Mutating a minibinder against signal recognition particle 19 kDa protein

The target is signal recognition particle 19 kDa protein from Tylenchina, possibly a single domain of it.

Target sequence: MAANAKHSEVSRWICIYPLYINSEKKLENGRRIPKDKAVKNPTAQEIYDVLVHHGLKCEIQPKVMHPREPDREPGFVGRVKVQLRNDDGSFVNEKFKNRKSLLFLAAEFIPKLKSRQDGPSASSTQAGNAAKSKKNKKR

Starting binder sequence: DYEENKEIVKEMLKEDPDNVETNIVSDAESEEDGKEIAERIKKDFPELEVLGVTPEEEGENPDNPEAWIKFRNKEAAKRKKLSQ

Folding the sequences together gives this model.
């Protein structure tokens, strides 16, 4: 009984993995929202940024993977811990009462992050061009 | 909300129409709630047989545990047998 953590303790926060909202992953493998509402290859950092911007208390745990995530690529590693309730039991934000509402929030706003608006295309293009120069198709 | 679970099941069937065994993670708040959702799914999707309900990752969310609901798709099984 005294072993129960308070809502404000990170061990009691909910977990959100990139897998949950990744449009490139199947529902069978753990995606939790419809594909047409999901985001292509989200990262834990992007999820964190959206949730914090909307006033939620979050922590990134960058080395944790969902047990059912089969893809071990570094971009799929990590999770976000999120506090839903204050210690008195009230919700930190009355708009977000469960994991699903946070998933839709992240999925809606990740495409709107500055890193995604010009960054994913421009960053990918610039990095891709540099990688193409390094790669030079010598494989 | 069951309606959201219903839409997810529809999408699962669309994504993996040929998988004889498949699953979703329920947005249920407990294993018992997940079992209730599974019973409603059986009524709305008679082509699916519920194989089991298991907890999602004990300890990951002590206040809001979720459940894997595992299905057998009887229509996919029929199609696989006919294609042999």
């Amino acid at each position: 009984m005294a072993a129960n953590a308070k809502h404000s303790e990170v061990s009691r926060w909910i977990c959100i993995y990139p897998l949950y909202i990744n449009s490139e992953k199947k529902l069978e493998n753990g995606r939790r929202i419809p594909k047409d509402k999901a985001v292509k290859n989200p990262t834990a950092q992007e999820i964190y940024d959206v949730l914090v911007h909307h006033g939620l208390k979050c922590e990134i745990q960058p080395k944790v993977m969902h047990p059912r995530e089969p893809d071990r690529e570094p971009g799929f590693v990590g999770r976000v811990k999120v506090q839903l309730r204050n210690d008195d039991g009230s919700f930190v934000n009355e708009k977000f009462k469960n994991r699903k509402s946070l998933l839709f929030l992240a999925a809606e706003f990740i495409p709107k992050l500055k890193s995604r608006q010009d960054g994913p295309s421009a960053s990918s293009t610039q990095a891709g061009n540099a990688a193409k120069s390094k790669k030079n198709k010598k494989r | 909300d069951y309606e959201e679970n219903k839409e997810i099941v529809k999408e699962m069937l669309k994504e993996d129409p040929d998988n004889v065994e498949t699953n979703i993670v329920s947005d249920a708040e407990s294993e018992e709630d997940g079992k209730e959702i599974a019973e409603r799914i059986k009524k709305d999707f008679p082509e699916l047989e519920v194989l089991g309900v298991t907890p999602e990752e004990e300890g990951e969310n002590p206040d809001n545990p979720e459940a894997w609901i595992k299905f057998r798709n009887k229509e996919a099984a029929k199609r696989k047998k006919l294609s042999q």

Every structure and every effect on binding described here comes from computation, not experiment.

Problem, round 1. Suppose the binder carries the loop mutations D16L and E57R. Is it predicted to bind more poorly?

Solution. Yes, that is the prediction. D16 forms a salt bridge with target K26, which leucine cannot do, while E57 has no steady partner. The variant cannot be placed reliably on the target, so its contacts are unknown.

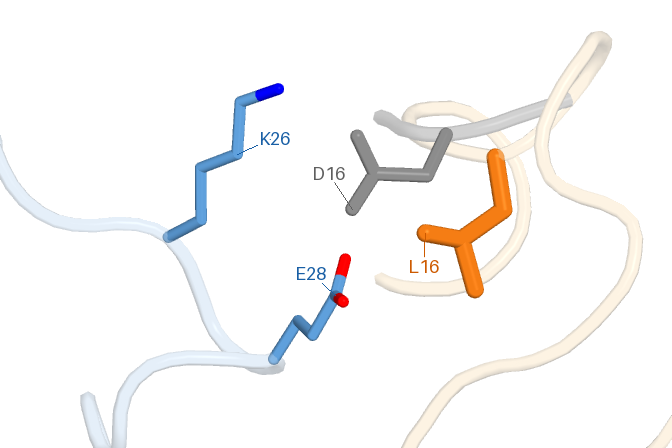
D16L overlaid on the earlier pose near target K26 and E28, with the old side chain gray, the new one orange and target residues blue. Dashes in these pictures mark polar contacts in a single prediction; the text follows the consensus of the predictions, so the two can differ.

Problem, round 2. Is weaker binding expected with E11P and M12L, in the first helix?

Solution. Yes, weaker binding is predicted, again with an uncertain pose. E11 pairs with target R31, hydrogen-bonds to the K35 backbone and rests against L27 and P34; M12 only grazes L27. Proline removes the charge and may disrupt the helix.

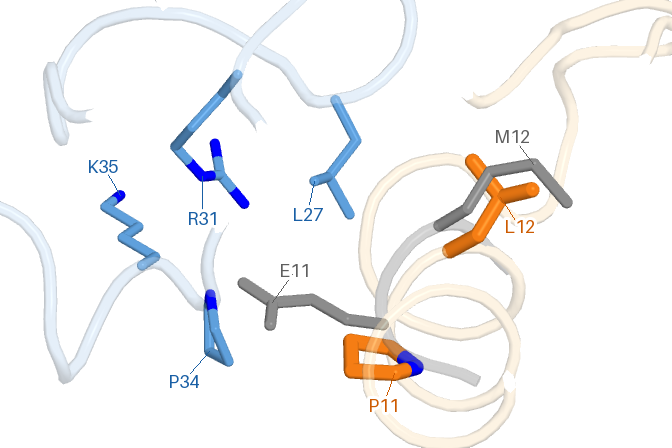
E11P and M12L overlaid on the earlier pose near target L27, R31, P34 and K35.

Problem, round 3. Is predicted binding better after the strand mutations N23P and E66R, or not?

Solution. It is worse, and no dependable pose emerges. N23 contributes little contact, but E66 bridges target R32 and R99. Arginine would probably repel both, and proline may distort its strand.

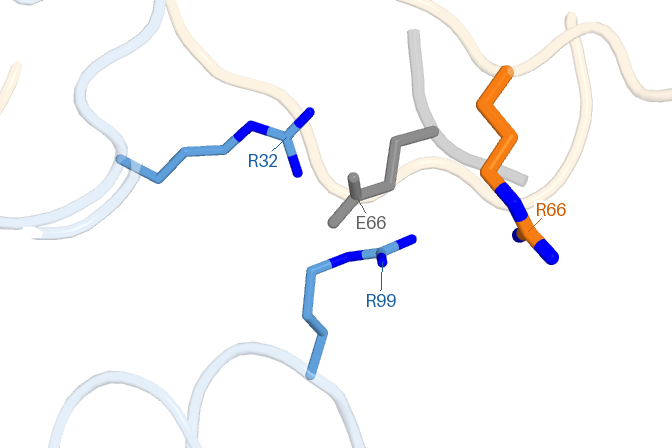
E66R overlaid on the earlier pose near target R32 and R99.

Problem, round 4. Can you say whether I8V with E66R is expected to make the binder attach better?

Solution. No, it is predicted to attach less well, and its placement is unresolved. Valine shortens I8, which nestles against target L27, I33 and P34 from the first helix. E66R recurs, casting suspicion on the charge reversal without isolating it. The starting binder remains the best design so far.

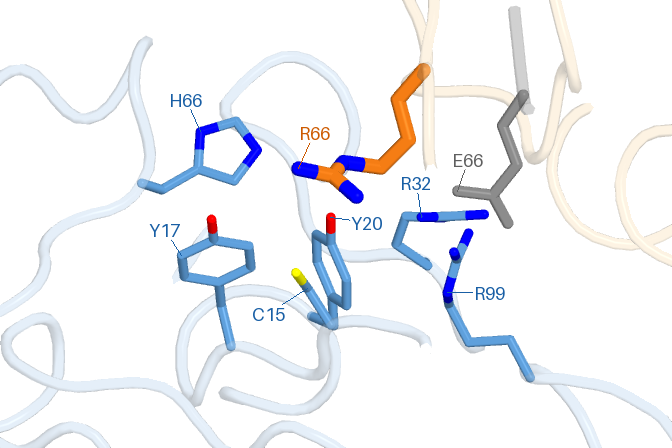
E66R with target C15, Y17, Y20, R32, H66 and R99.

Problem, round 5. Suppose N23Q, in the first strand, and N61G, in a loop, are present. Does modelled binding suffer?

Solution. No, it improves, and both mutations are carried forward. The longer Q23 reaches target E28 and hydrogen-bonds to its backbone. G61 gives up asparagine's contact with target I14, but may let the loop settle differently: binder E58 gains a backbone hydrogen bond to target Y17. Either mutation could be responsible.

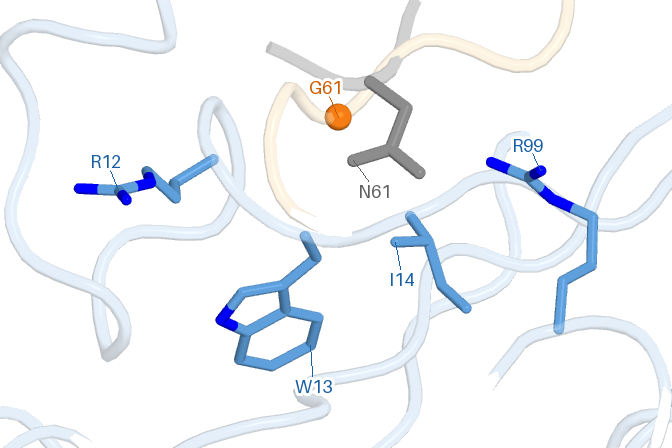
N61G with target R12, W13, I14 and R99.

Problem, round 6. Is the variant with E15F, in the first helix, expected to bind less well than the best design so far?

Solution. Yes, much weaker binding is predicted. E15 pairs with target R31 and hydrogen-bonds to the L27 backbone. Phenylalanine can do neither and finds no lasting contact. Nearby, binder D16 and N19 lose their bonds to target K26 and E28, suggesting that E15 anchors this patch.

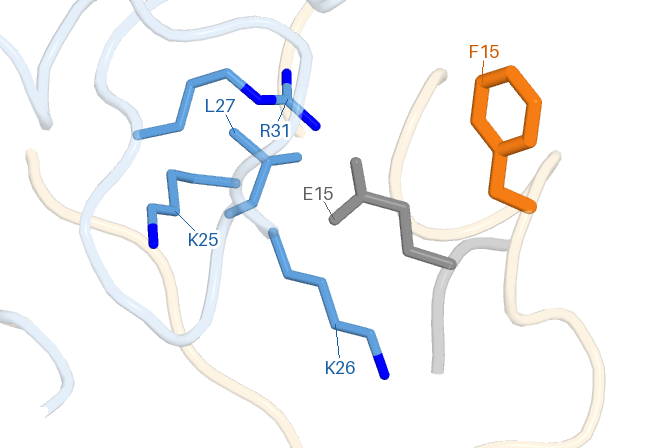
E15F with target K25, K26, L27 and R31.

Problem, round 7. Is computed binding better after E15T and the loop mutation E56A, or not?

Solution. No, it is worse. The salt bridges from E15 to target R31 and from E56 to target R32 disappear, and neither replacement holds a contact. Threonine is polar, but uncharged and probably too short.

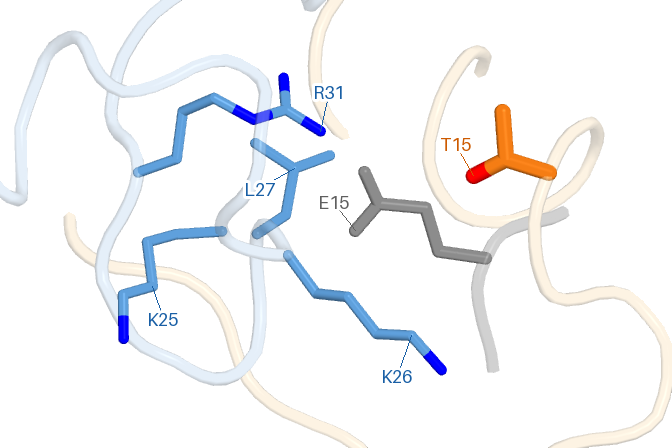
E15T with target K25, K26, L27 and R31.

Problem, round 8. Can you tell whether the binder is predicted to attach better after S26V, in the first strand?

Solution. Yes, it is, and S26V is kept. Neither residue steadily touches the target, so direct contacts do not explain the gain, although binder P62 now meets target A2. Valine favors strands and may stabilize the fold.

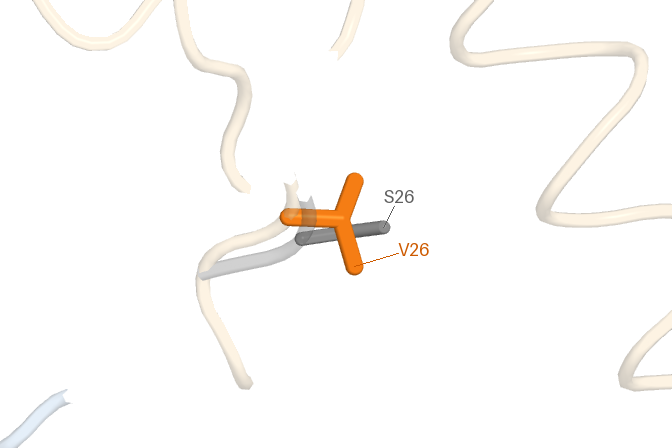
S26V, with no target residue close enough to draw.

Problem, round 9. Suppose the loop mutations E56W and D63P are added. Is the result predicted to be a poorer binder?

Solution. Yes, a poorer one. W56 leans on target H66 and P67 but forfeits the R32 salt bridge. P63 loses aspartate's bonds to target R12 and H7, and the pose shifts. The new ring contacts apparently cannot replace the charge pairs.

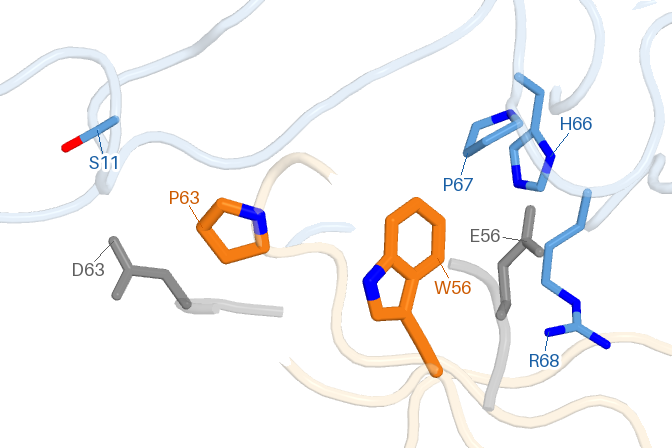
D63P and E56W with target S11, H66, P67 and R68, the old binder overlaid on the new pose.

Problem, round 10. Is weaker binding expected from the loop mutation G61D?

Solution. Yes, far weaker binding is predicted. Where glycine only brushes the target, aspartate presses against I14. Binder D63 loses its bond to target H7, and binder N64 loses contacts with target N98 and R99. The loop seems to need glycine's small size or flexibility.

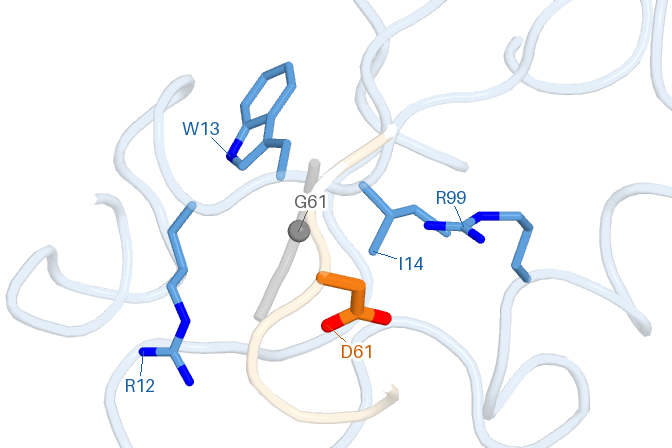
G61D with target R12, W13, I14 and R99.

Problem, round 11. Is modelled binding better after E15I and the loop mutation E60L, or not?

Solution. It is far worse, and the pose moves. Like phenylalanine and threonine, I15 loses the bonds to target R31 and L27. L60 touches target Y17, but the backbone hydrogen bond from E60 to target C15 is gone.

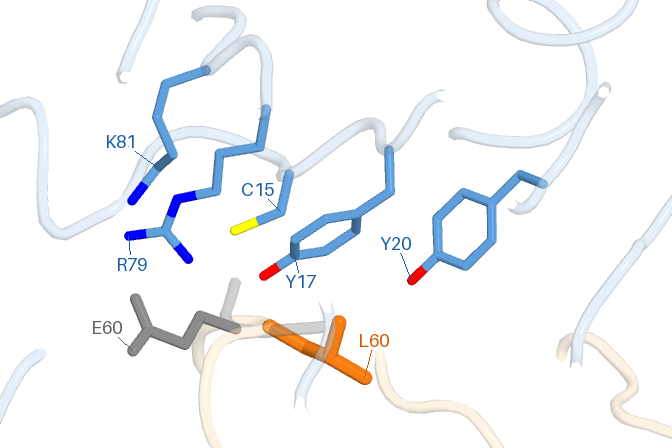
E60L with target C15, Y17, Y20, R79 and K81.

Problem, round 12. Can you say whether the loop mutations E29L and E58A are expected to improve attachment?

Solution. Yes, they are, and both join the best design so far. Position 29 has no steady contact either way. A58 retains glutamate's contacts with target H66 and P67 and adds Y17, including a backbone hydrogen bond. Binder G61 also pairs its backbone with target W13. Alanine may let the loop sit closer, though it is not tested alone.

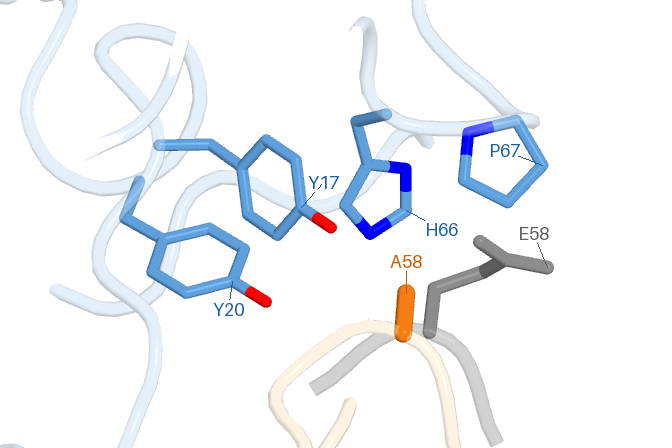
E58A with target Y17, Y20, H66 and P67.

Problem, round 13. Suppose the binder has N5D in the first helix and V25A in the first strand. Does predicted binding decline?

Solution. Yes, it declines. Position 5 stays off the interface, and A25 still touches target R32. Yet binder G59 and E60 lose their backbone bonds to the target, an indirect effect that the local contacts do not explain.

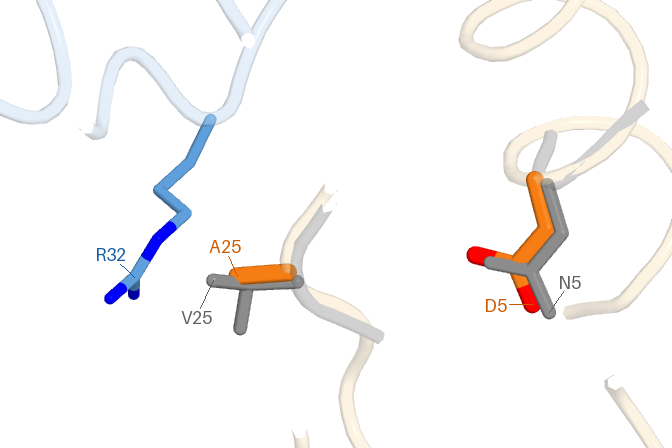
V25A and N5D with target R32.

Problem, round 14. Is the variant with V25A and the loop mutation E60D expected to bind less well?

Solution. Yes, weaker binding is predicted. A25 again touches target R32. D60 keeps the salt bridges to target R79 and K81, but loses glutamate's contact with C15 and backbone bond to R99. Binder G59 loses its backbone bonds too. The shorter acid may pull the loop out of place, though V25A could contribute.

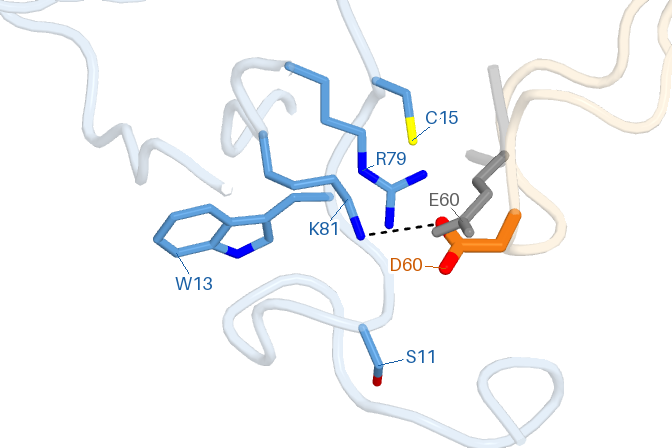
E60D with target S11, W13, C15, R79 and K81.

Problem, round 15. Is computed binding better after the loop mutation E57K, or not?

Solution. Not better; it is about the same, and the mutation is not kept. E57 has no steady partner and lysine merely skims target P67, so charge seems unimportant here. Contacts gained and lost elsewhere apparently balance.

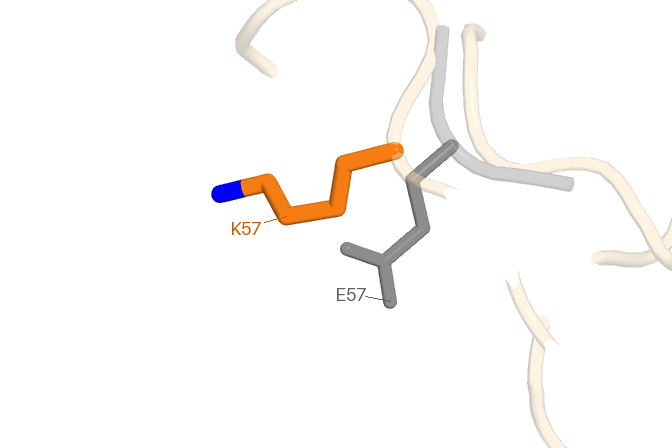
E57K, with no target residue near enough to show.

Problem, round 16. Can you tell whether the binder is predicted to attach better with the loop mutations V20P and E60D?

Solution. No, it is expected to attach less well. Position 20 remains away from the target. D60 now bonds to target C15 and R99 instead of bridging R79 and K81, and binder G59 again loses its backbone bonds. Both E60D variants suggest that glutamate's length matters, but neither isolates it.

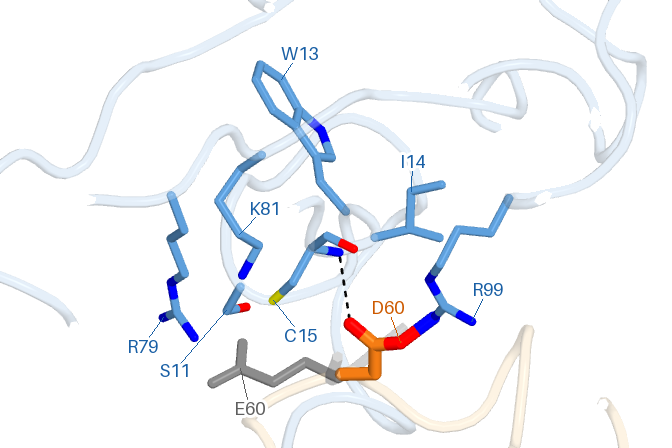
E60D with target S11, W13, I14, C15, R79, K81 and R99.

The best design overall comes from round 12. It carries N23Q, S26V, E29L, E58A and N61G, and is predicted to bind far better than the start, with a confidently modelled interface.

Final binder sequence: DYEENKEIVKEMLKEDPDNVETQIVVDALSEEDGKEIAERIKKDFPELEVLGVTPEEAGEGPDNPEAWIKFRNKEAAKRKKLSQ

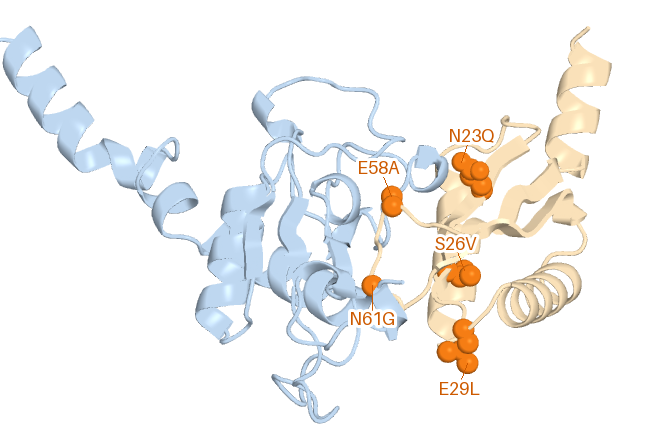
The final complex, with the target pale blue, the binder pale orange and side chains that differ from the start as orange spheres.

The predictions favor acidic binder residues facing this target's basic ones: E11 and E15 at R31, D16 at K26, E56 at R32, E66 at R32 and R99, E60 at R79 and K81, and D63 at R12. Binder I8 supplies hydrophobic contact with target L27, I33 and P34, while polar Q23 reaches target E28.

They also favor small binder residues at A58, G59 and G61, whose backbones bond to target Y17, C15 and W13, and valine at binder positions 25 and 26. The clearest things to avoid are replacing E15 with an uncharged residue and putting aspartate at 61. Paired mutations also caution against reversing the charge at 66, shortening E60, or placing proline at 11, 23 or 63.